Nanobody variants against Dielma fastidiosa polyketide cyclase

Target, the polyketide cyclase: MTSSKIKMTIDAPLTCVWEVVTSLENYTWRSDISKLEVINDKQFVEISQEGISTYFTITVTKPYQQWAFDIENDNMTGHWIGNFTDHETYTEVEFIETVTAKKILMKPFIKMYLKKQQAIYCQDLKRAVKDRN

Starting nanobody, with sequential numbering as for the target: QVQLQESGGGLVQPGGSLRLSCAASGRISSNSYMSWFRQAPGKEREFVAVADRSTDDTFYADSVQGRFTVSRDDAKNTVYLQMNSLKPEDTAVYYCAIIEVLRYLGPIVYWGQGTQVTVSA

All structures and effects described here come from computation, and none was measured by experiment.

The first variant changes Val101 to Leu, Arg103 to Tyr and Tyr104 to Phe, all in the binder's CDR3. Val101 touches target Tyr113, Arg103 forms a salt bridge with target Asp32, and Tyr104 lies against target Thr54, Phe56, Ile71 and Met76. No effect on affinity is expected, and the starting design stays. Leu101 adds target Met106, Phe104 keeps the old contacts, and Tyr103 trades the salt bridge for a hydrogen bond to target Glu46. The changes may offset one another.

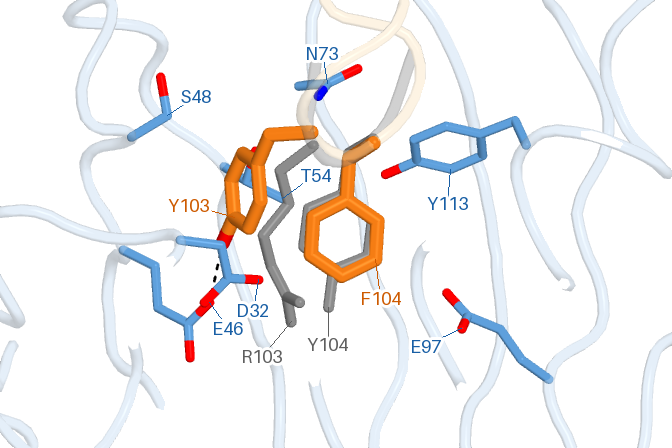
Tyr104 to Phe and Arg103 to Tyr near target Asp32, Glu46 and Thr54, with old side chains gray, new ones orange and target residues blue. These views use one predicted model apiece and draw its polar contacts as dashes; the description keeps to bonds found in a majority of the models.

The next variant changes Arg103 to Pro and Pro107 to Tyr in CDR3. Arg103 pairs with target Asp32 but also sits near the like charge of target Arg30, while Pro107 touches target Met106. Predicted binding increases greatly, making this the best design so far. Pro103 rests against target Ser48 and Glu50, and Tyr107 spreads across target Lys103, Leu105 and Met106. The ring probably buries more surface, and proline may stiffen the loop while removing the repulsion, but their shares cannot be separated.

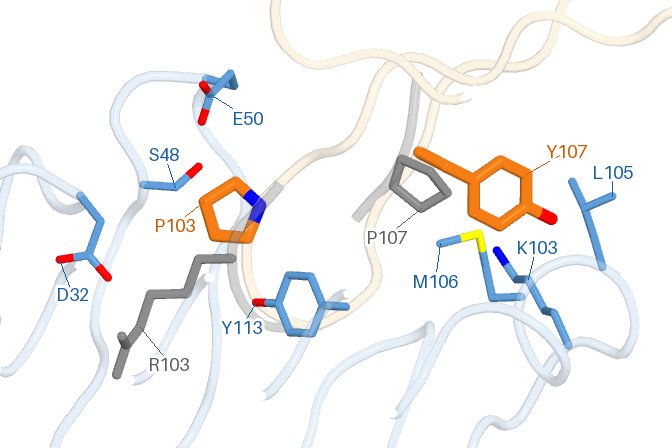
Arg103 to Pro and Pro107 to Tyr, with target Asp32, Glu50, Lys103, Leu105 and Met106.

Ser54 to Asn in CDR2 is paired with Leu102 to Ile in CDR3. Ser54 hydrogen bonds to target Lys116, and Leu102 lies against target Glu50 and Ile52. This is probably a worse binder, and it is dropped. Asn54 only grazes Lys116, while Ile102 keeps its neighbors and adds a backbone hydrogen bond to target Tyr113. Either the lost serine bond or isoleucine's branching close to the backbone could contribute.

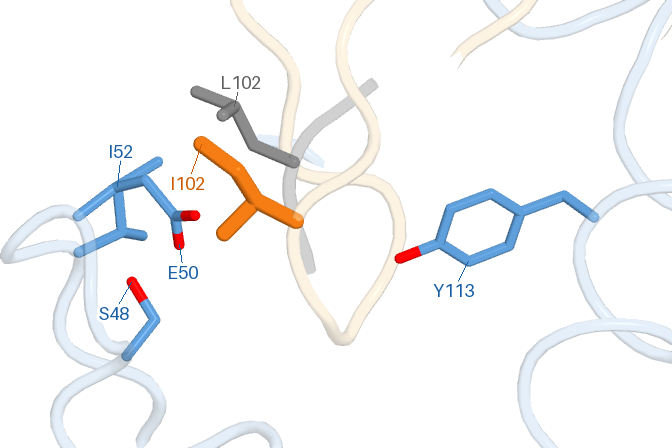
Leu102 to Ile, with target Glu50, Ile52 and Tyr113.

Tyr33 to Gly in CDR1 comes with Asp52 to Lys in CDR2. Tyr33 covers target Phe109 and Met112, and Asp52 forms a salt bridge with target Lys116. Once these mutations are made, the binder is predicted to grip more loosely than the best design so far, so neither is kept. Gly33 hardly reaches Phe109, and Lys52 touches Phe109 and Met112 but cannot pair with another lysine. The bond from binder Ser54 also goes. Losing both hydrophobic cover and charge pairing is a likely cause.

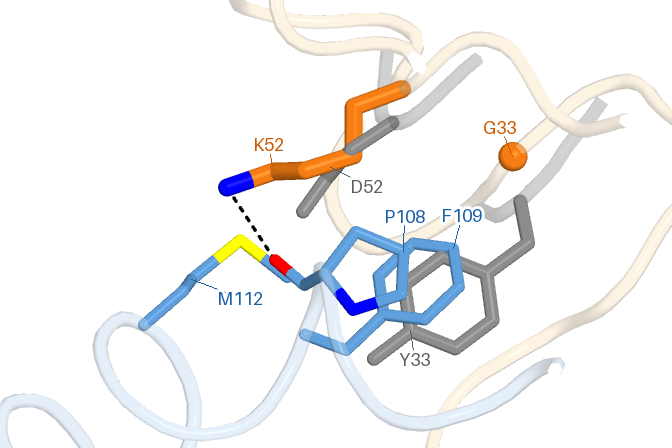
Asp52 to Lys and Tyr33 to Gly near target Pro108, Phe109 and Met112, with the old binder laid onto the new pose.

Another variant combines Phe59 to Tyr in CDR2 with Leu102 to Tyr and Gly106 to Ala in CDR3. Phe59 skims target Pro108 and Met112, Leu102 touches target Glu50 and Ile52, and Gly106 skims target Ile52 and Asn75. The predicted effect on affinity is beneficial, and this becomes the best design so far. Tyr102 keeps only Glu50, and the other new residues remain marginal, although binder Val101 gains target Met106. The contacts do not readily explain the gain; alanine may steady the loop.

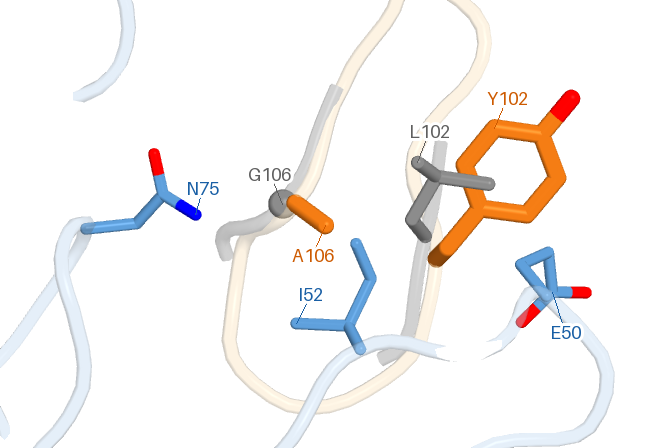
Leu102 to Tyr and Gly106 to Ala, with target Glu50, Ile52 and Asn75.

Next come Tyr33 to Phe and Tyr104 to Gly. Tyr33 covers target Phe109 and Met112 and hydrogen bonds to the backbone of target Tyr113. Tyr104 sits among target Thr54, Phe56, Ile71 and Met76, with hydrogen bonds to target Arg30 and Glu46. Modelled binding increases, and both mutations enter the best design so far. Phe33 adds contact with target Lys116. Gly104 gives up all the side-chain contacts, but its backbone bonds to target Asn75 as well as Asn73 and Tyr113. Binder Leu105 also gains a backbone bond to Tyr113, so glycine may let the loop settle more closely.

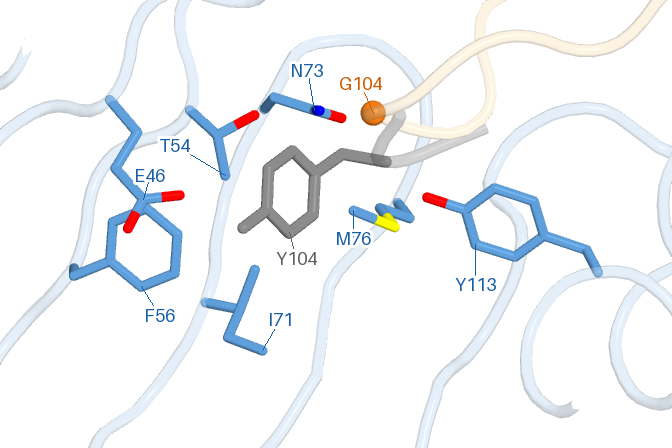
Tyr104 to Gly, with target Thr54, Phe56, Asn73, Met76 and Tyr113.

In CDR2, Ser54 to Asn is now tried with Tyr59 to Phe. Ser54 bonds to target Lys116, and Tyr59 touches target Pro108. The change is probably neutral for binding and is not adopted. Phe59 keeps Pro108, while Asn54 again loses the hydrogen bond. Both hydroxyls seem dispensable here, which casts suspicion on Leu102 to Ile in the earlier pairing, though the background differs.

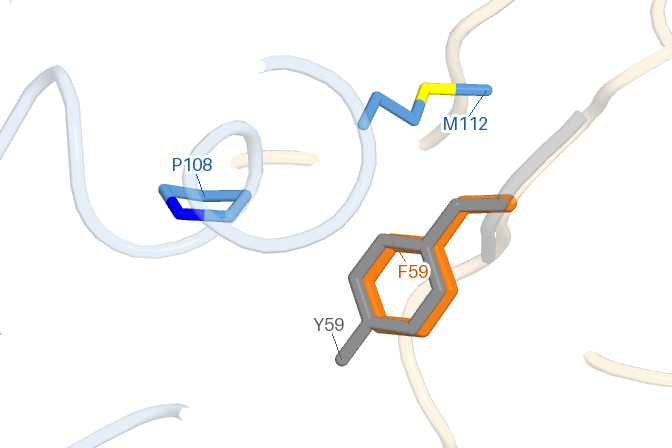
Tyr59 to Phe, with target Pro108 and Met112.

The following variant changes Ile99 to Val, Pro103 to Lys and Gly104 to Tyr in CDR3. Ile99 touches target Met106 and Phe109, Pro103 touches target Asp32, and Gly104 bonds through its backbone to target Asn73, Asn75 and Tyr113. The binder is expected to hold the target much more loosely, and the variant is discarded. Val99 loses Met106. Lys103 forms salt bridges with target Asp32 and Glu46 but lies near target Arg30. Tyr104 reaches target Met76, Ile110 and Leu114, while binder Leu105 loses target Met76 and Ala101. The new side chains apparently displace a well-seated loop.

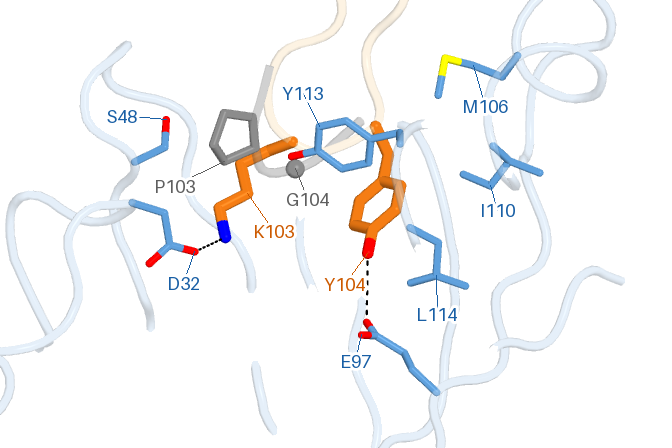
Pro103 to Lys and Gly104 to Tyr, with target Asp32, Glu97, Ile110 and Leu114.

Ser35 to His, Ser54 to Trp and Gly104 to His alter each CDR. Ser35 touches target Phe109, Ser54 bonds to target Lys116, and Gly104 makes only backbone bonds. The computed effect on affinity is strongly detrimental, so none is retained. His35 bonds to target Tyr113, Trp54 finds no stable partner, and His104 bonds to target Glu97 while losing the backbone links to target Asn75 and Tyr113. The pose shifts and binder Phe33 leaves Phe109, suggesting that the added bulk does not fit the earlier arrangement.

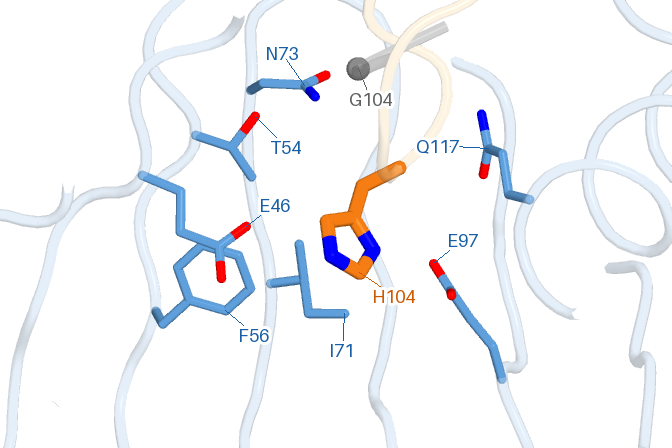
Gly104 to His, with target Thr54, Phe56, Asn73, Glu97 and Gln117.

Phe33 to Leu is combined with Leu105 to Thr in CDR3. Phe33 lies against target Phe109, Met112 and Lys116, and binder Leu105 nestles among target Met76, Ala101, Met106 and Tyr113. Predicted binding decreases sharply, and the best design so far stands. The variant cannot be placed reliably, so its contacts are unknown. A short, polar threonine plausibly suits this hydrophobic pocket poorly, though losing the ring at position 33 may also matter.

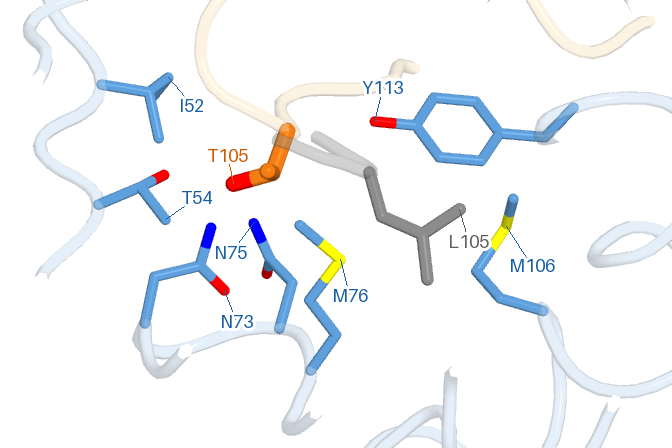
Leu105 to Thr near target Met76, Met106 and Tyr113, with the variant laid onto the earlier design's pose.

Ile99 to Lys accompanies Gly104 to Asn. Ile99 touches target Met106 and Phe109, and the Gly104 backbone bonds to target Asn73, Asn75 and Tyr113. This is probably a far worse binder and is set aside. No trustworthy pose emerges. Lysine would put a charge against a hydrophobic surface, and asparagine might restrict the loop, but both explanations are conjecture.

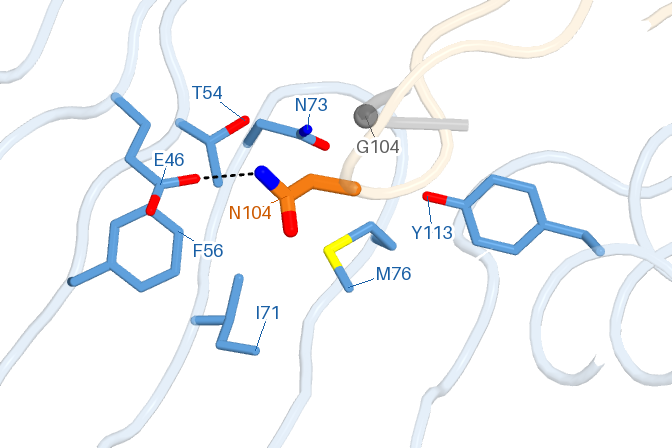
Gly104 to Asn, with target Thr54, Asn73, Met76 and Tyr113.

The next pair is Phe33 to Tyr and Ile99 to Val. Both old residues touch target Phe109, with Phe33 also reaching target Met112 and Lys116, and Ile99 target Met106. With these mutations, the binder is predicted to grip about as tightly as the best design so far, which stays. Tyr33 keeps Phe109 and Met112 and hydrogen bonds to Lys116, and Val99 retains isoleucine's partners. Both positions seem to tolerate close relatives, hinting that Gly104 supplied the earlier gain it shared with Phe33.

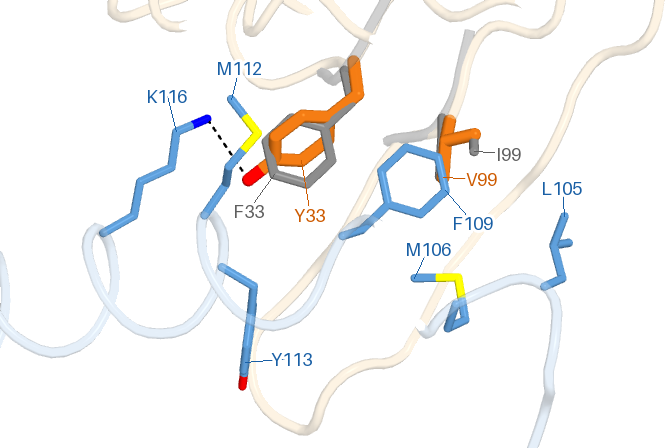
Phe33 to Tyr and Ile99 to Val, with target Met106, Phe109, Met112 and Lys116.

Phe33 to Ile and Ile99 to Tyr are tried with Thr58 to Ile in CDR2. Phe33 and Ile99 share target Phe109, and Thr58 brushes target Met112. The expected effect on affinity is detrimental, and the mutations are left behind. Ile33 no longer reaches target Lys116, Ile58 has no lasting contact, and Tyr99 touches target Met106 and Phe109. Binder Phe47 loses Phe109 and binder Tyr107 loses target Leu105, so the larger residue at 99 may crowd its surroundings.

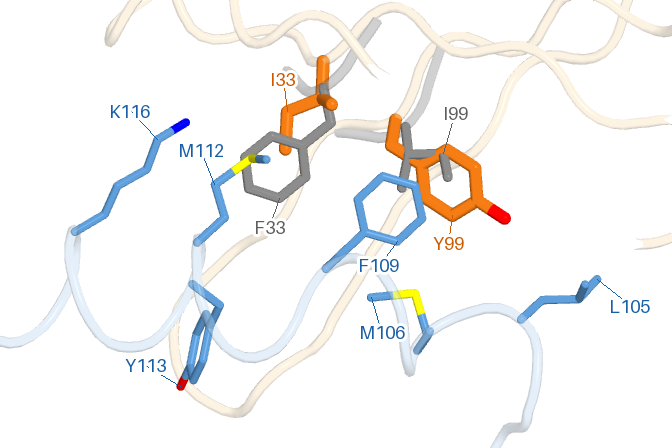
Phe33 to Ile and Ile99 to Tyr, with target Leu105, Met106, Phe109 and Lys116.

Val50 to Gln in CDR2 goes with Pro103 to Ala. Val50 lies against target Phe109 and Met112, and Pro103 against target Asp32. Computed binding decreases, and neither is carried forward. Gln50 keeps Phe109 and bonds to the backbone of target Pro108 but loses Met112, while Ala103 makes only glancing contacts. A polar group in a hydrophobic patch, or a more flexible loop, could be responsible.

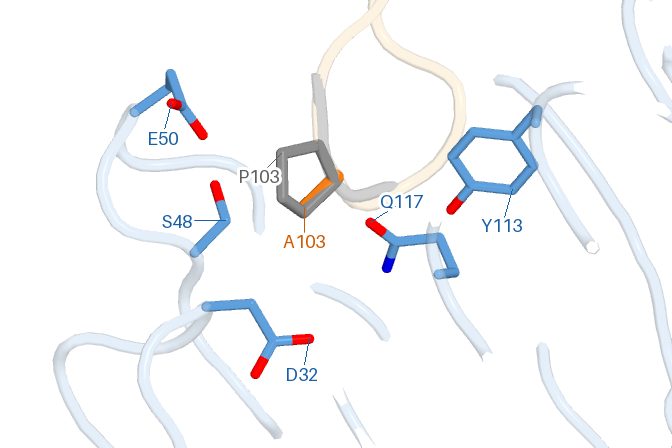
Pro103 to Ala, with target Asp32, Ser48, Glu50 and Gln117.

Within CDR3, Leu105 to Ile is paired with Val109 to Tyr. Binder Leu105 occupies the pocket of target Met76, Ala101, Met106 and Tyr113, and Val109 touches the target's own Leu105. The result is probably a much worse binder and is not kept. Ile105 exchanges Ala101 for target Ile110, and its backbone bond moves from Tyr113 to target Asn75. Tyr109 reaches target Leu105 and Phe109, but binder Tyr107 and Trp111 lose that leucine. Either altered pocket fit or crowding by the ring may be at work.

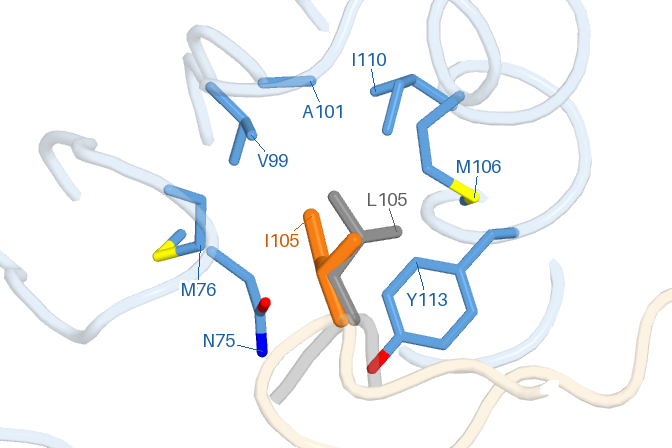
Leu105 to Ile, with target Asn75, Met76, Ala101, Ile110 and Tyr113.

Gly104 to Tyr and Tyr107 to Pro restore starting residues. Gly104 bonds to target Asn73, Asn75 and Tyr113, and Tyr107 covers target Lys103, Leu105 and Met106. Once both are made, the predicted grip is far looser, and the best design so far is unchanged. Tyr104 returns to target Thr54, Phe56, Ile71 and Met76 without the bonds to Asn75 and Tyr113, and Pro107 lands against target Ile52 and Asn75. The pose shifts, with binder Phe33 and Ser35 leaving target Phe109. The loop probably needs one or both replaced residues to stay seated.

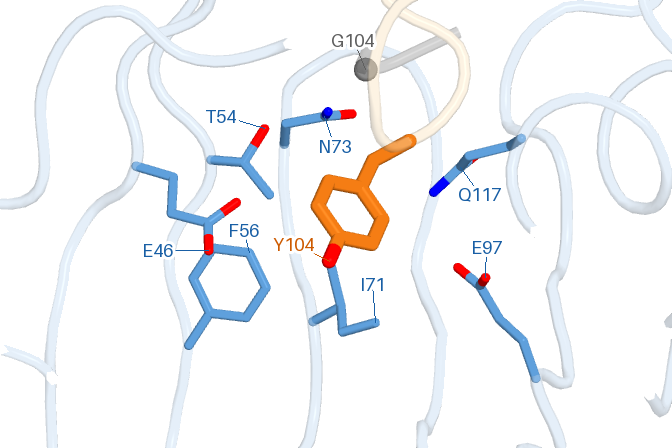
Gly104 to Tyr, with target Thr54, Phe56, Ile71, Asn73 and Gln117.

Leu105 to Val comes with Ala106 to Gly. Binder Leu105 reaches target Ala101 within its pocket, and Ala106 touches target Ile52. The predicted effect on affinity is strongly detrimental, and the variant is dropped. Val105 keeps target Met76, Met106 and Tyr113 but swaps Ala101 for Ile110, while Gly106 only skims Ile52. Valine, isoleucine and threonine all branch close to the backbone, which may suit this pocket poorly, although none is tested alone.

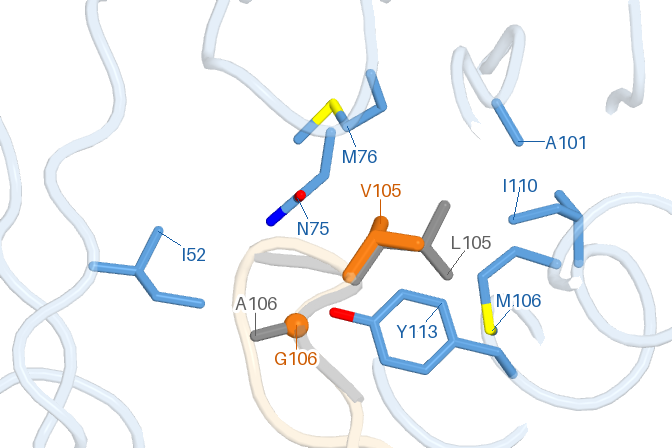
Leu105 to Val and Ala106 to Gly, with target Ile52, Met76, Ala101 and Ile110.

The best design overall carries Tyr33 to Phe, Phe59 to Tyr, Leu102 to Tyr, Arg103 to Pro, Tyr104 to Gly, Gly106 to Ala and Pro107 to Tyr. It has a confidently modelled interface and is predicted to bind far better than the starting nanobody.

Final sequence: QVQLQESGGGLVQPGGSLRLSCAASGRISSNSFMSWFRQAPGKEREFVAVADRSTDDTYYADSVQGRFTVSRDDAKNTVYLQMNSLKPEDTAVYYCAIIEVYPGLAYIVYWGQGTQVTVSA

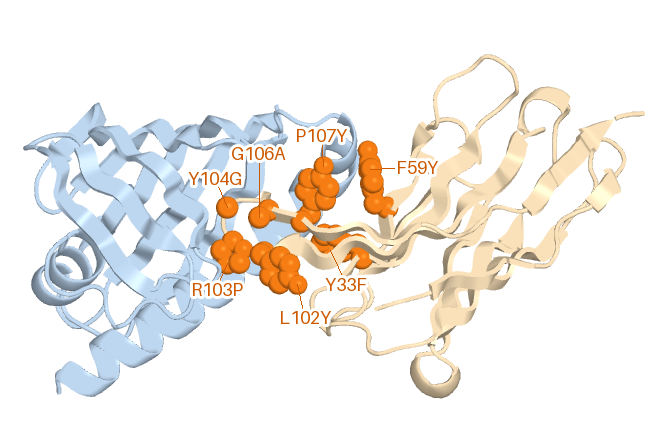
The whole final complex, with the target pale blue, the binder pale orange and side chains that differ from the start as orange spheres.

The predictions favor hydrophobic cover over the target's helical Leu105, Met106, Phe109 and Met112. On the binder, that means Phe or Tyr at 33, Val at 50, Ile or Val at 99 and Tyr at 107, supported by framework Phe37, Phe47 and Trp111. Binder Asp52 supplies a negative partner for target Lys116. In CDR3, they favor Pro103, a Gly104 whose backbone bonds to target Asn73, Asn75 and Tyr113, a Leu105 that reaches target Met76 and Ala101, and a small Ala106.

With the caveat that mutations are always tested in combination, the predictions argue against restoring a side chain at binder position 104, replacing binder Leu105, putting lysine at 52, or placing polar or charged residues at 50 and 99. Extra salt bridges and bulky contacts do not appear to compensate for disturbing how CDR3 sits.